# Fitting a nanobody to a Bacillus DUF3892 protein

A tyrosine in a loop near the start of the chain marks one side of this site on a Bacillus DUF3892 domain-containing protein. A pair of prolines near the chain's end marks another.

Target: MEVEYLVGVQKNAFGEIMNFQTSSGRIISYRKAVQEIEDGLLSGYDLIPSHQSLPRIHAINMDNGLMNELPPF

Starting nanobody: QVQLVESGGGLVQAGGSLRLSCTASGRTSGILFMAWFRQAPGKEREFLATVIWTIDRTYYMDSVKGRFTISRDKGKNTVYLQMDSLKPEDTAVYYCTALQPGPRPRLYWGQGTQVTVSS

Backbone model:
């Protein structure tokens, strides 16, 4: 099984993450990333329930800063 | 654990050039990307450039495109930032980062190197 990691982000004008780049170079939507975390294709992330329609993606390393500090692409 | 050491900072005149280096040591197998950020006094830390090692792809902040070039030495876990046409507003502490994979992916930071551009 070959797992991947999130290595980049694209944000909208409000600073919300819309898309990710994966370590194999795929560009996927936030919703697709949630699905791939659930499916075990993306490693090292938890999904945190939210009152919004999609859960918040959280890196397991205990630092909330990782997602905010991924480079844009 | 990964240690990042930046070097190459200093004082340079406006219009000049400087080359920064950052070397990763320790448990460096599988590093996913390395990147450069900077922070000027009283400002938020800002992204400059990244190289994604798994696909050998680079991205730049728009304000530095054409002036800054990121590159790497594939055999040494080292990334460089060539900075040309420097301006006083480029004065900042420049930081290197690296993303290590694993069940707990971690973003590591160096201690930074000062770049000062005089008019």
């Amino acid at each position: 099984m070959e797992v991947e990691y999130l290595v980049g982000v694209q944000k909208n004008a409000f600073g919300e993450i819309m898309n990710f780049q994966t370590s194999s170079g795929r560009i996927i939507s936030y919703r697709k990333a949630v699905q791939e975390i659930e499916d075990g294709l993306l490693s090292g992330y938890d999904l945190i329930p939210s009152h919004q329609s999609l859960p918040r993606i959280h890196a397991i390393n205990m630092d909330n800063g990782l997602m905010n500090e991924l480079p844009p692409f | 654990q990964v240690q990042l050491v930046e070097s190459g900072g200093g004082l340079v005149q406006a219009g000049g050039s400087l080359r920064l280096s950052c070397t990763a040591s320790g448990r460096t197998s599988g590093i996913l990307f390395m990147a450069w950020f900077r922070q000027a006094p009283g400002k938020e830390r800002e992204f400059l450039a990244t190289v994604i090692w798994t696909i050998d792809r680079t991205y730049y902040m728009d304000s530095v495109k054409g002036r800054f070039t990121i590159s790497r030495d594939k055999g040494k876990n080292t990334v460089y930032l060539q900075m040309d046409s420097l301006k006083p507003e480029d004065t900042a502490v420049y930081y290197c980062t690296a993303l290590q994979p694993g069940p707990r992916p971690r973003l590591y930071w160096g201690q930074g190197t000062q770049v000062t551009v005089s008019s």

Every structure and outcome here is computed, with no experiment behind it. Numbering is sequential along each chain, so it differs from antibody conventions.

The nanobody's CDR1 loop covers that tyrosine, Y5, along with the target's V7, L70 and P71. CDR2 meets the target's Q21 and S23 to G25, while CDR3 reaches Y5, N61 and E69. Each variant is compared with its parent, the best design so far.

## L32Y/F33K/R106G

Should we worry that L32Y/F33K/R106G might wreck binding? Yes, predicted binding is far worse.

The parent's L32 rests against the target's Y5 and V7, and F33 against V7, L70 and P71, while R106 only grazes N61. The variant has no reliable pose. Lysine's charge probably suits that greasy patch poorly, though the other changes may contribute.

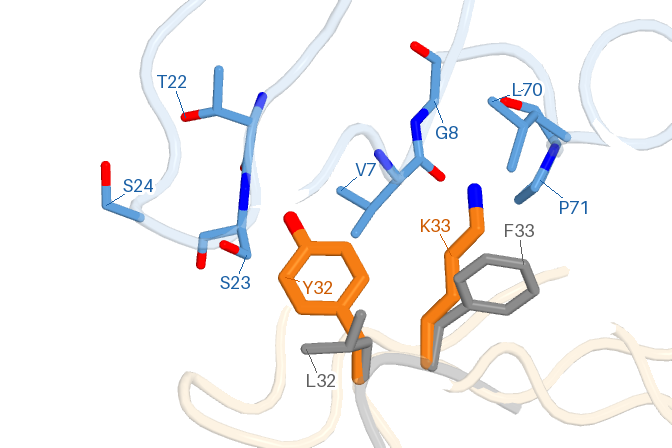
F33K and L32Y overlaid on the parent's pose near target V7, L70 and P71, with old side chains gray, new ones orange and target residues blue. These views use one predicted model apiece and draw its polar contacts as dashes; the discussion ignores those that don't recur across predictions.

## P101V/L107R

True or false: with P101V/L107R, the nanobody no longer matches its parent? True, it is predicted to bind far less well.

The parent's P101 touches the target's Y5, and L107 lies against L66 and E69. No convincing complex emerges, so the contacts cannot explain the drop.

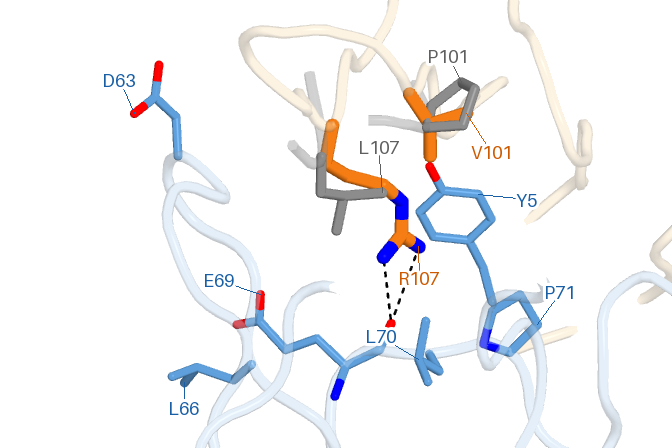
L107R and P101V near target Y5, L66 and E69.

## P105L/R106S/L107R

Could P105L/R106S/L107R cost the nanobody some grip? No, the modelled grip stays about the same.

The binder's L105 keeps the target's Y5 and gains Y45, giving up proline's G44 contact and backbone hydrogen bond to N61. R107 leaves the target's L66 for M62 and hydrogen-bonds to the E69 backbone, while S106 makes no steady contact. Gains and losses may cancel, and the parent stays.

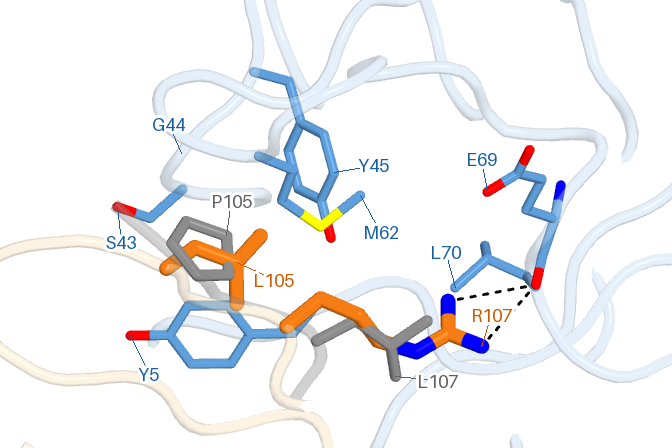
P105L and L107R beside target Y5, Y45, M62 and E69.

## T50Y/L99W

True or false: T50Y/L99W binds less tightly than the parent? True, and the predicted loss is large.

The parent's T50 sits against the target's P71, and L99 brushes L6, V7, L66 and L70. The variant finds no dependable pose, perhaps because there is too little room for the aromatic rings.

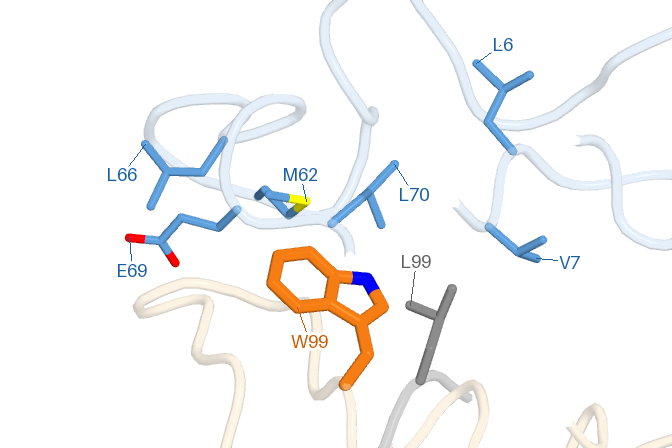
L99W near target L6, V7, L66 and L70.

## T54N/I55D/L107Y

Is T54N/I55D/L107Y cause for concern? Yes, binding is predicted to worsen sharply.

The parent's T54 hydrogen-bonds to the backbone of target S23, I55 covers S24 and G25, and L107 meets L66 and E69. The variant's placement is uncertain. Replacing isoleucine's nonpolar cover with a charge may hurt, but no change is isolated.

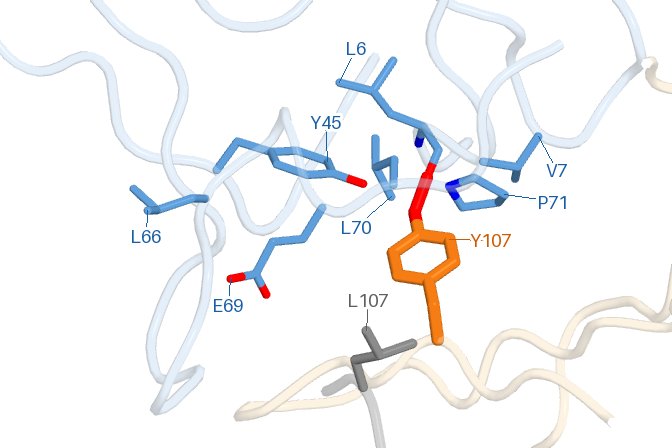
L107Y near target L66, E69 and L70.

## P101V/P105L

True or false: P101V/P105L falls short of the parent? False, it is predicted to bind better, and it becomes the parent.

The binder's V101 keeps contact with target Y5, while L105 reaches Y5, Y45 and L66. The binder's R57 gains hydrogen bonds to the target's Q21 and G25 backbone, though CDR3 loses its backbone bonds to Y5 and N61. Valine struggled alongside R107 earlier, so its value seems to depend on its neighbours, possibly this leucine.

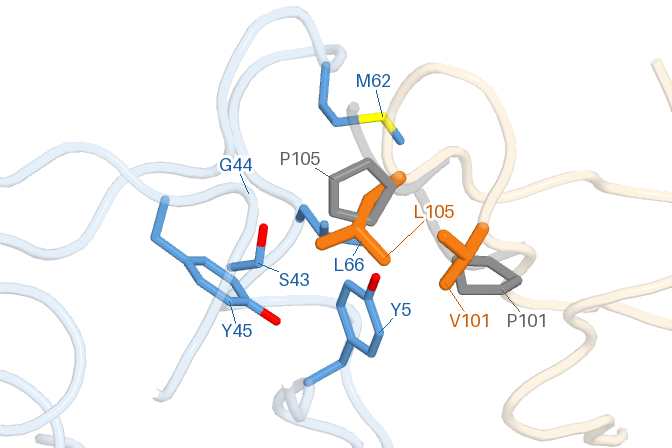
P105L and P101V beside target Y5, Y45 and L66.

## Y59F/L105H

Could Y59F/L105H loosen the hold? Yes, the computed grip is far weaker.

Phenylalanine lacks the hydroxyl that bonds the parent's Y59 to target Q21. Histidine brings polarity where the parent's L105 nestles among the target's Y5, Y45 and L66. Either could matter, and there is no trustworthy pose to inspect.

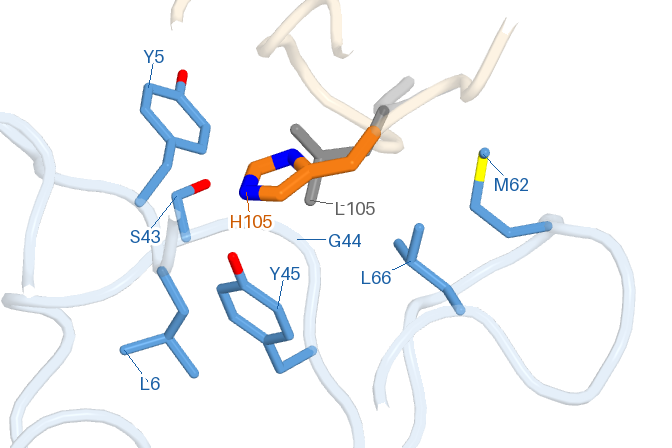
L105H overlaid on the parent's pose near target Y5, Y45 and L66.

## F33I/R104H

True or false: F33I/R104H is a weaker binder than the parent? True, it is predicted to be much weaker.

The binder's I33 retains the target's V7 and P71 but loses L70, which the binder's L99 now touches. H104 adds a hydrogen bond to the backbone of target N61, while the binder's R57 loses its bond to Q21. Isoleucine may fill this hydrophobic patch less well than a broad ring.

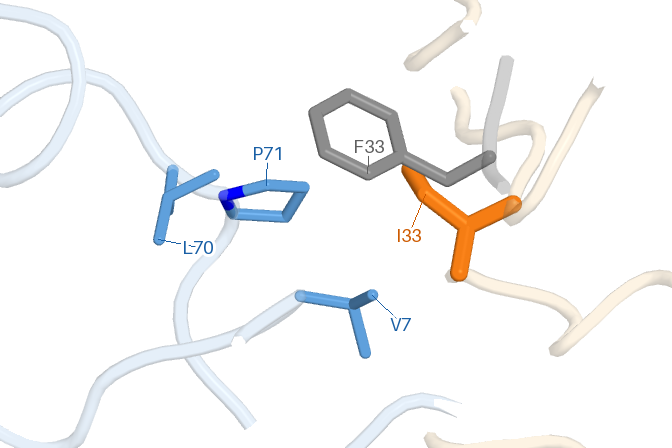
F33I beside target V7, L70 and P71.

## V101I/P103E/R104L

Should V101I/P103E/R104L worry us? No, predicted binding improves, and this variant takes over as parent.

The binder's I101 still meets target Y5, and E103, like the proline before it, has no steady partner. L104 keeps the target's N61 and adds I60, although the binder's L32 slips off V7. The new nonpolar contact is a plausible gain, but the changes share the credit.

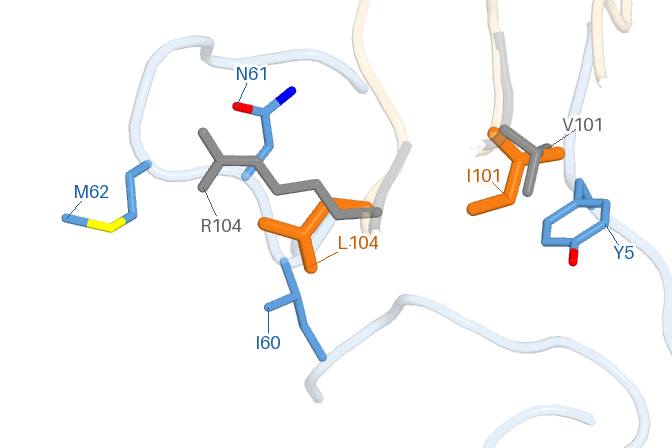
R104L and V101I beside target Y5, I60 and N61.

## W53I/I101V/L107R

True or false: with W53I/I101V/L107R, the nanobody no longer binds as well? False, it is predicted to bind better, making it the new parent.

Binder position 53 has no steady contact before or after, and V101 stays on target Y5. R107 trades the target's L66 for M62 and a hydrogen bond to the E69 backbone. The binder's L32 regains V7 and I55 regains G25, while R57 loses its hydrogen bonds. Arginine at 107 has now accompanied a loss, a tie and a gain, so context appears to matter.

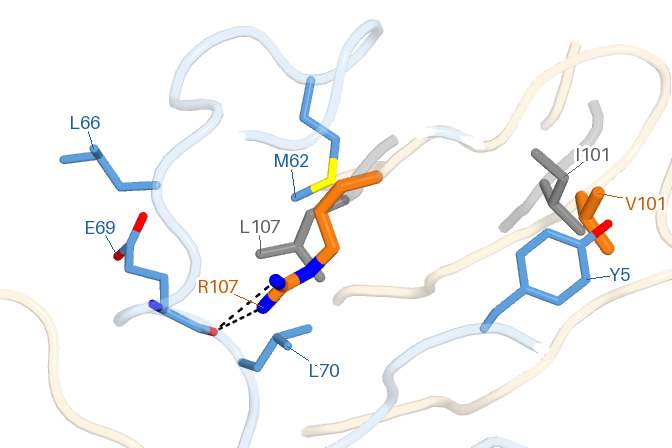
L107R and I101V beside target Y5, M62 and E69.

## T54F/L104T

Might T54F/L104T cost some grip? Yes, the modelled grip loosens greatly.

The binder's F54 merely skims the target's S23 and S24, losing threonine's hydrogen bond to the S23 backbone. T104 still touches target N61, but the binder's R107 leaves M62. A bulky ring seems a poor match for this small, polar stretch, though T104 may share the blame.

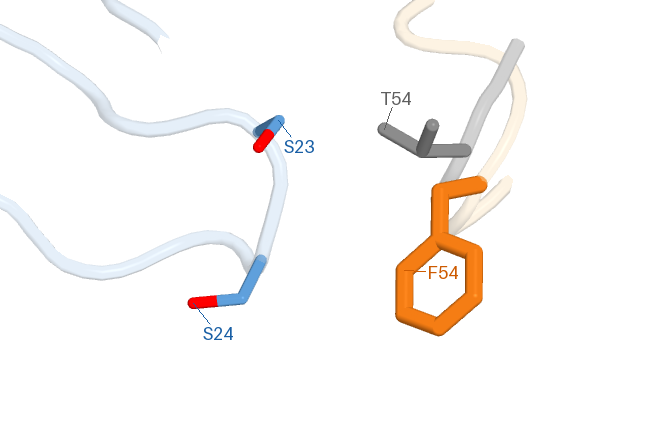
T54F beside target S23 and S24.

## I52L/I55P/L104P

True or false: I52L/I55P/L104P binds less tightly than the parent? True, far less tightly in the prediction.

The parent's I52, I55 and L104 touch the target's V7, S24/G25 and N61, respectively. The variant has no credible pose. Proline restricts the backbone, so these changes could distort both CDR2 and CDR3.

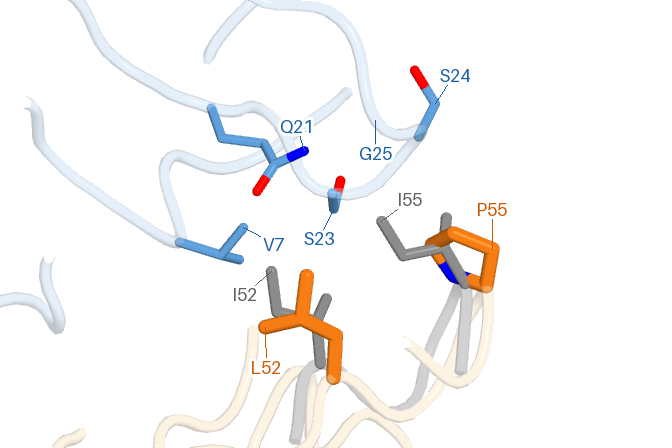
I55P and I52L overlaid on the parent's pose near target V7, S24 and G25.

## T50I/I52V/L104T

Is there reason to fear T50I/I52V/L104T? Yes, predicted binding drops steeply.

The binder's I50 and T104 keep the target's P71 and N61, but the shorter V52 hardly reaches V7. The binder's F33 also loses target L70, and R107 loses M62. Together these suggest a looser hydrophobic fit.

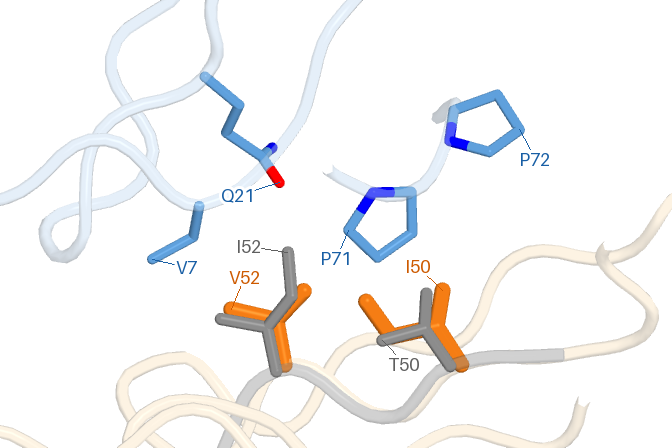
T50I and I52V beside target V7, Q21 and P71.

## T50K/I55L

True or false: T50K/I55L leaves the nanobody worse off? True, it is expected to bind far less well.

The binder's K50 keeps target P71 and adds hydrogen bonds to Q21 and the backbones of V7, P71 and P72. L55 preserves the contacts with target S24 and G25, while the binder's R107 loses M62. Burying lysine's charge may cost more than its new bonds repay.

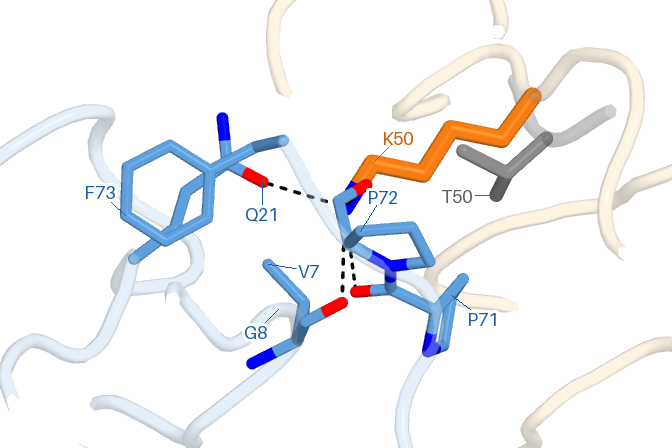
T50K among target V7, Q21, P71 and P72.

## Y59F/L99I

Could Y59F/L99I weaken the grip? Yes, the computed grip is much looser.

The binder's F59 still lies against the target's Q21 and F73 but cannot hydrogen-bond to Q21. I99 gives up target M62 and only brushes L70, and the binder's R107 loses M62 too. Both Y59F variants fare badly, which hints that the hydroxyl matters, though neither tests it alone.

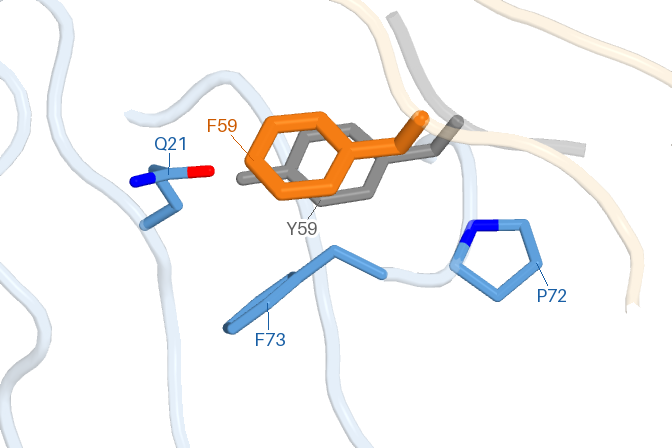
Y59F beside target Q21, P72 and F73.

## L32Y/F33L/I52T

True or false: L32Y/F33L/I52T holds the target less tightly than the parent? True, by a wide predicted margin.

The parent's L32, F33 and I52 all converge on target V7, and the variant has no well-defined pose. Reshaping all three, and making position 52 polar, probably disrupts their shared nonpolar surface.

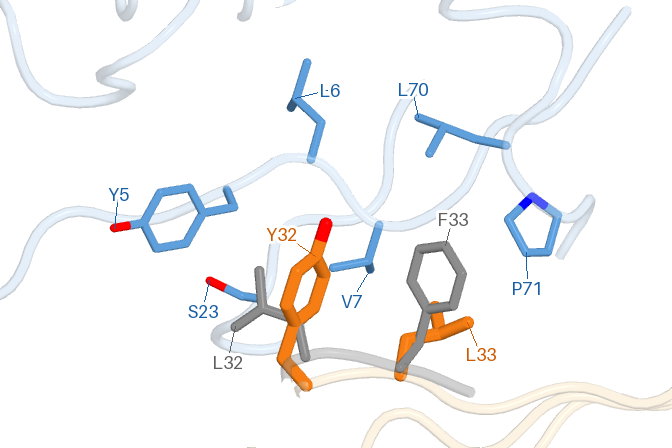
F33L and L32Y near target Y5, V7, L70 and P71.

## What this target wants

The best design carries W53I/P101V/P103E/R104L/P105L/L107R. It has a confidently modelled interface and is predicted to bind far better than the start.

Final nanobody: QVQLVESGGGLVQAGGSLRLSCTASGRTSGILFMAWFRQAPGKEREFLATVIITIDRTYYMDSVKGRFTISRDKGKNTVYLQMDSLKPEDTAVYYCTALQVGELLRRYWGQGTQVTVSS

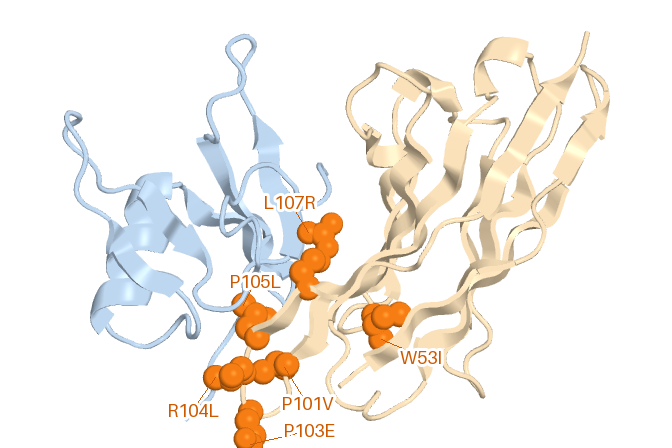
The final complex, with the target pale blue, the binder pale orange and side chains that differ from the start as orange spheres.

The predictions favor a close hydrophobic fit over the target's V7, L70 and P71, supplied by the binder's L32, F33, I52 and small T50. They also favor keeping the binder's T54 and Y59 as hydrogen-bond partners for the target's S23 backbone and Q21, with I55 covering S24 and G25. In the framework, R45 forms a salt bridge with target E69 and F47 rests on P71 and P72, though neither was varied.

In CDR3, they favor aliphatic side chains: V101 and L105 against target Y5, with L105 also reaching Y45, L104 at N61 and L99 at M62. In that setting, the binder's R107 fits beside the target's M62 and E69 backbone.

The predictions argue against lysine at binder position 33 or 50, large rings at 50, 54 or 99, shrinking F33 or I52, and removing the Y59 hydroxyl. Each of these was tried alongside other changes, so they are cautions drawn from combinations.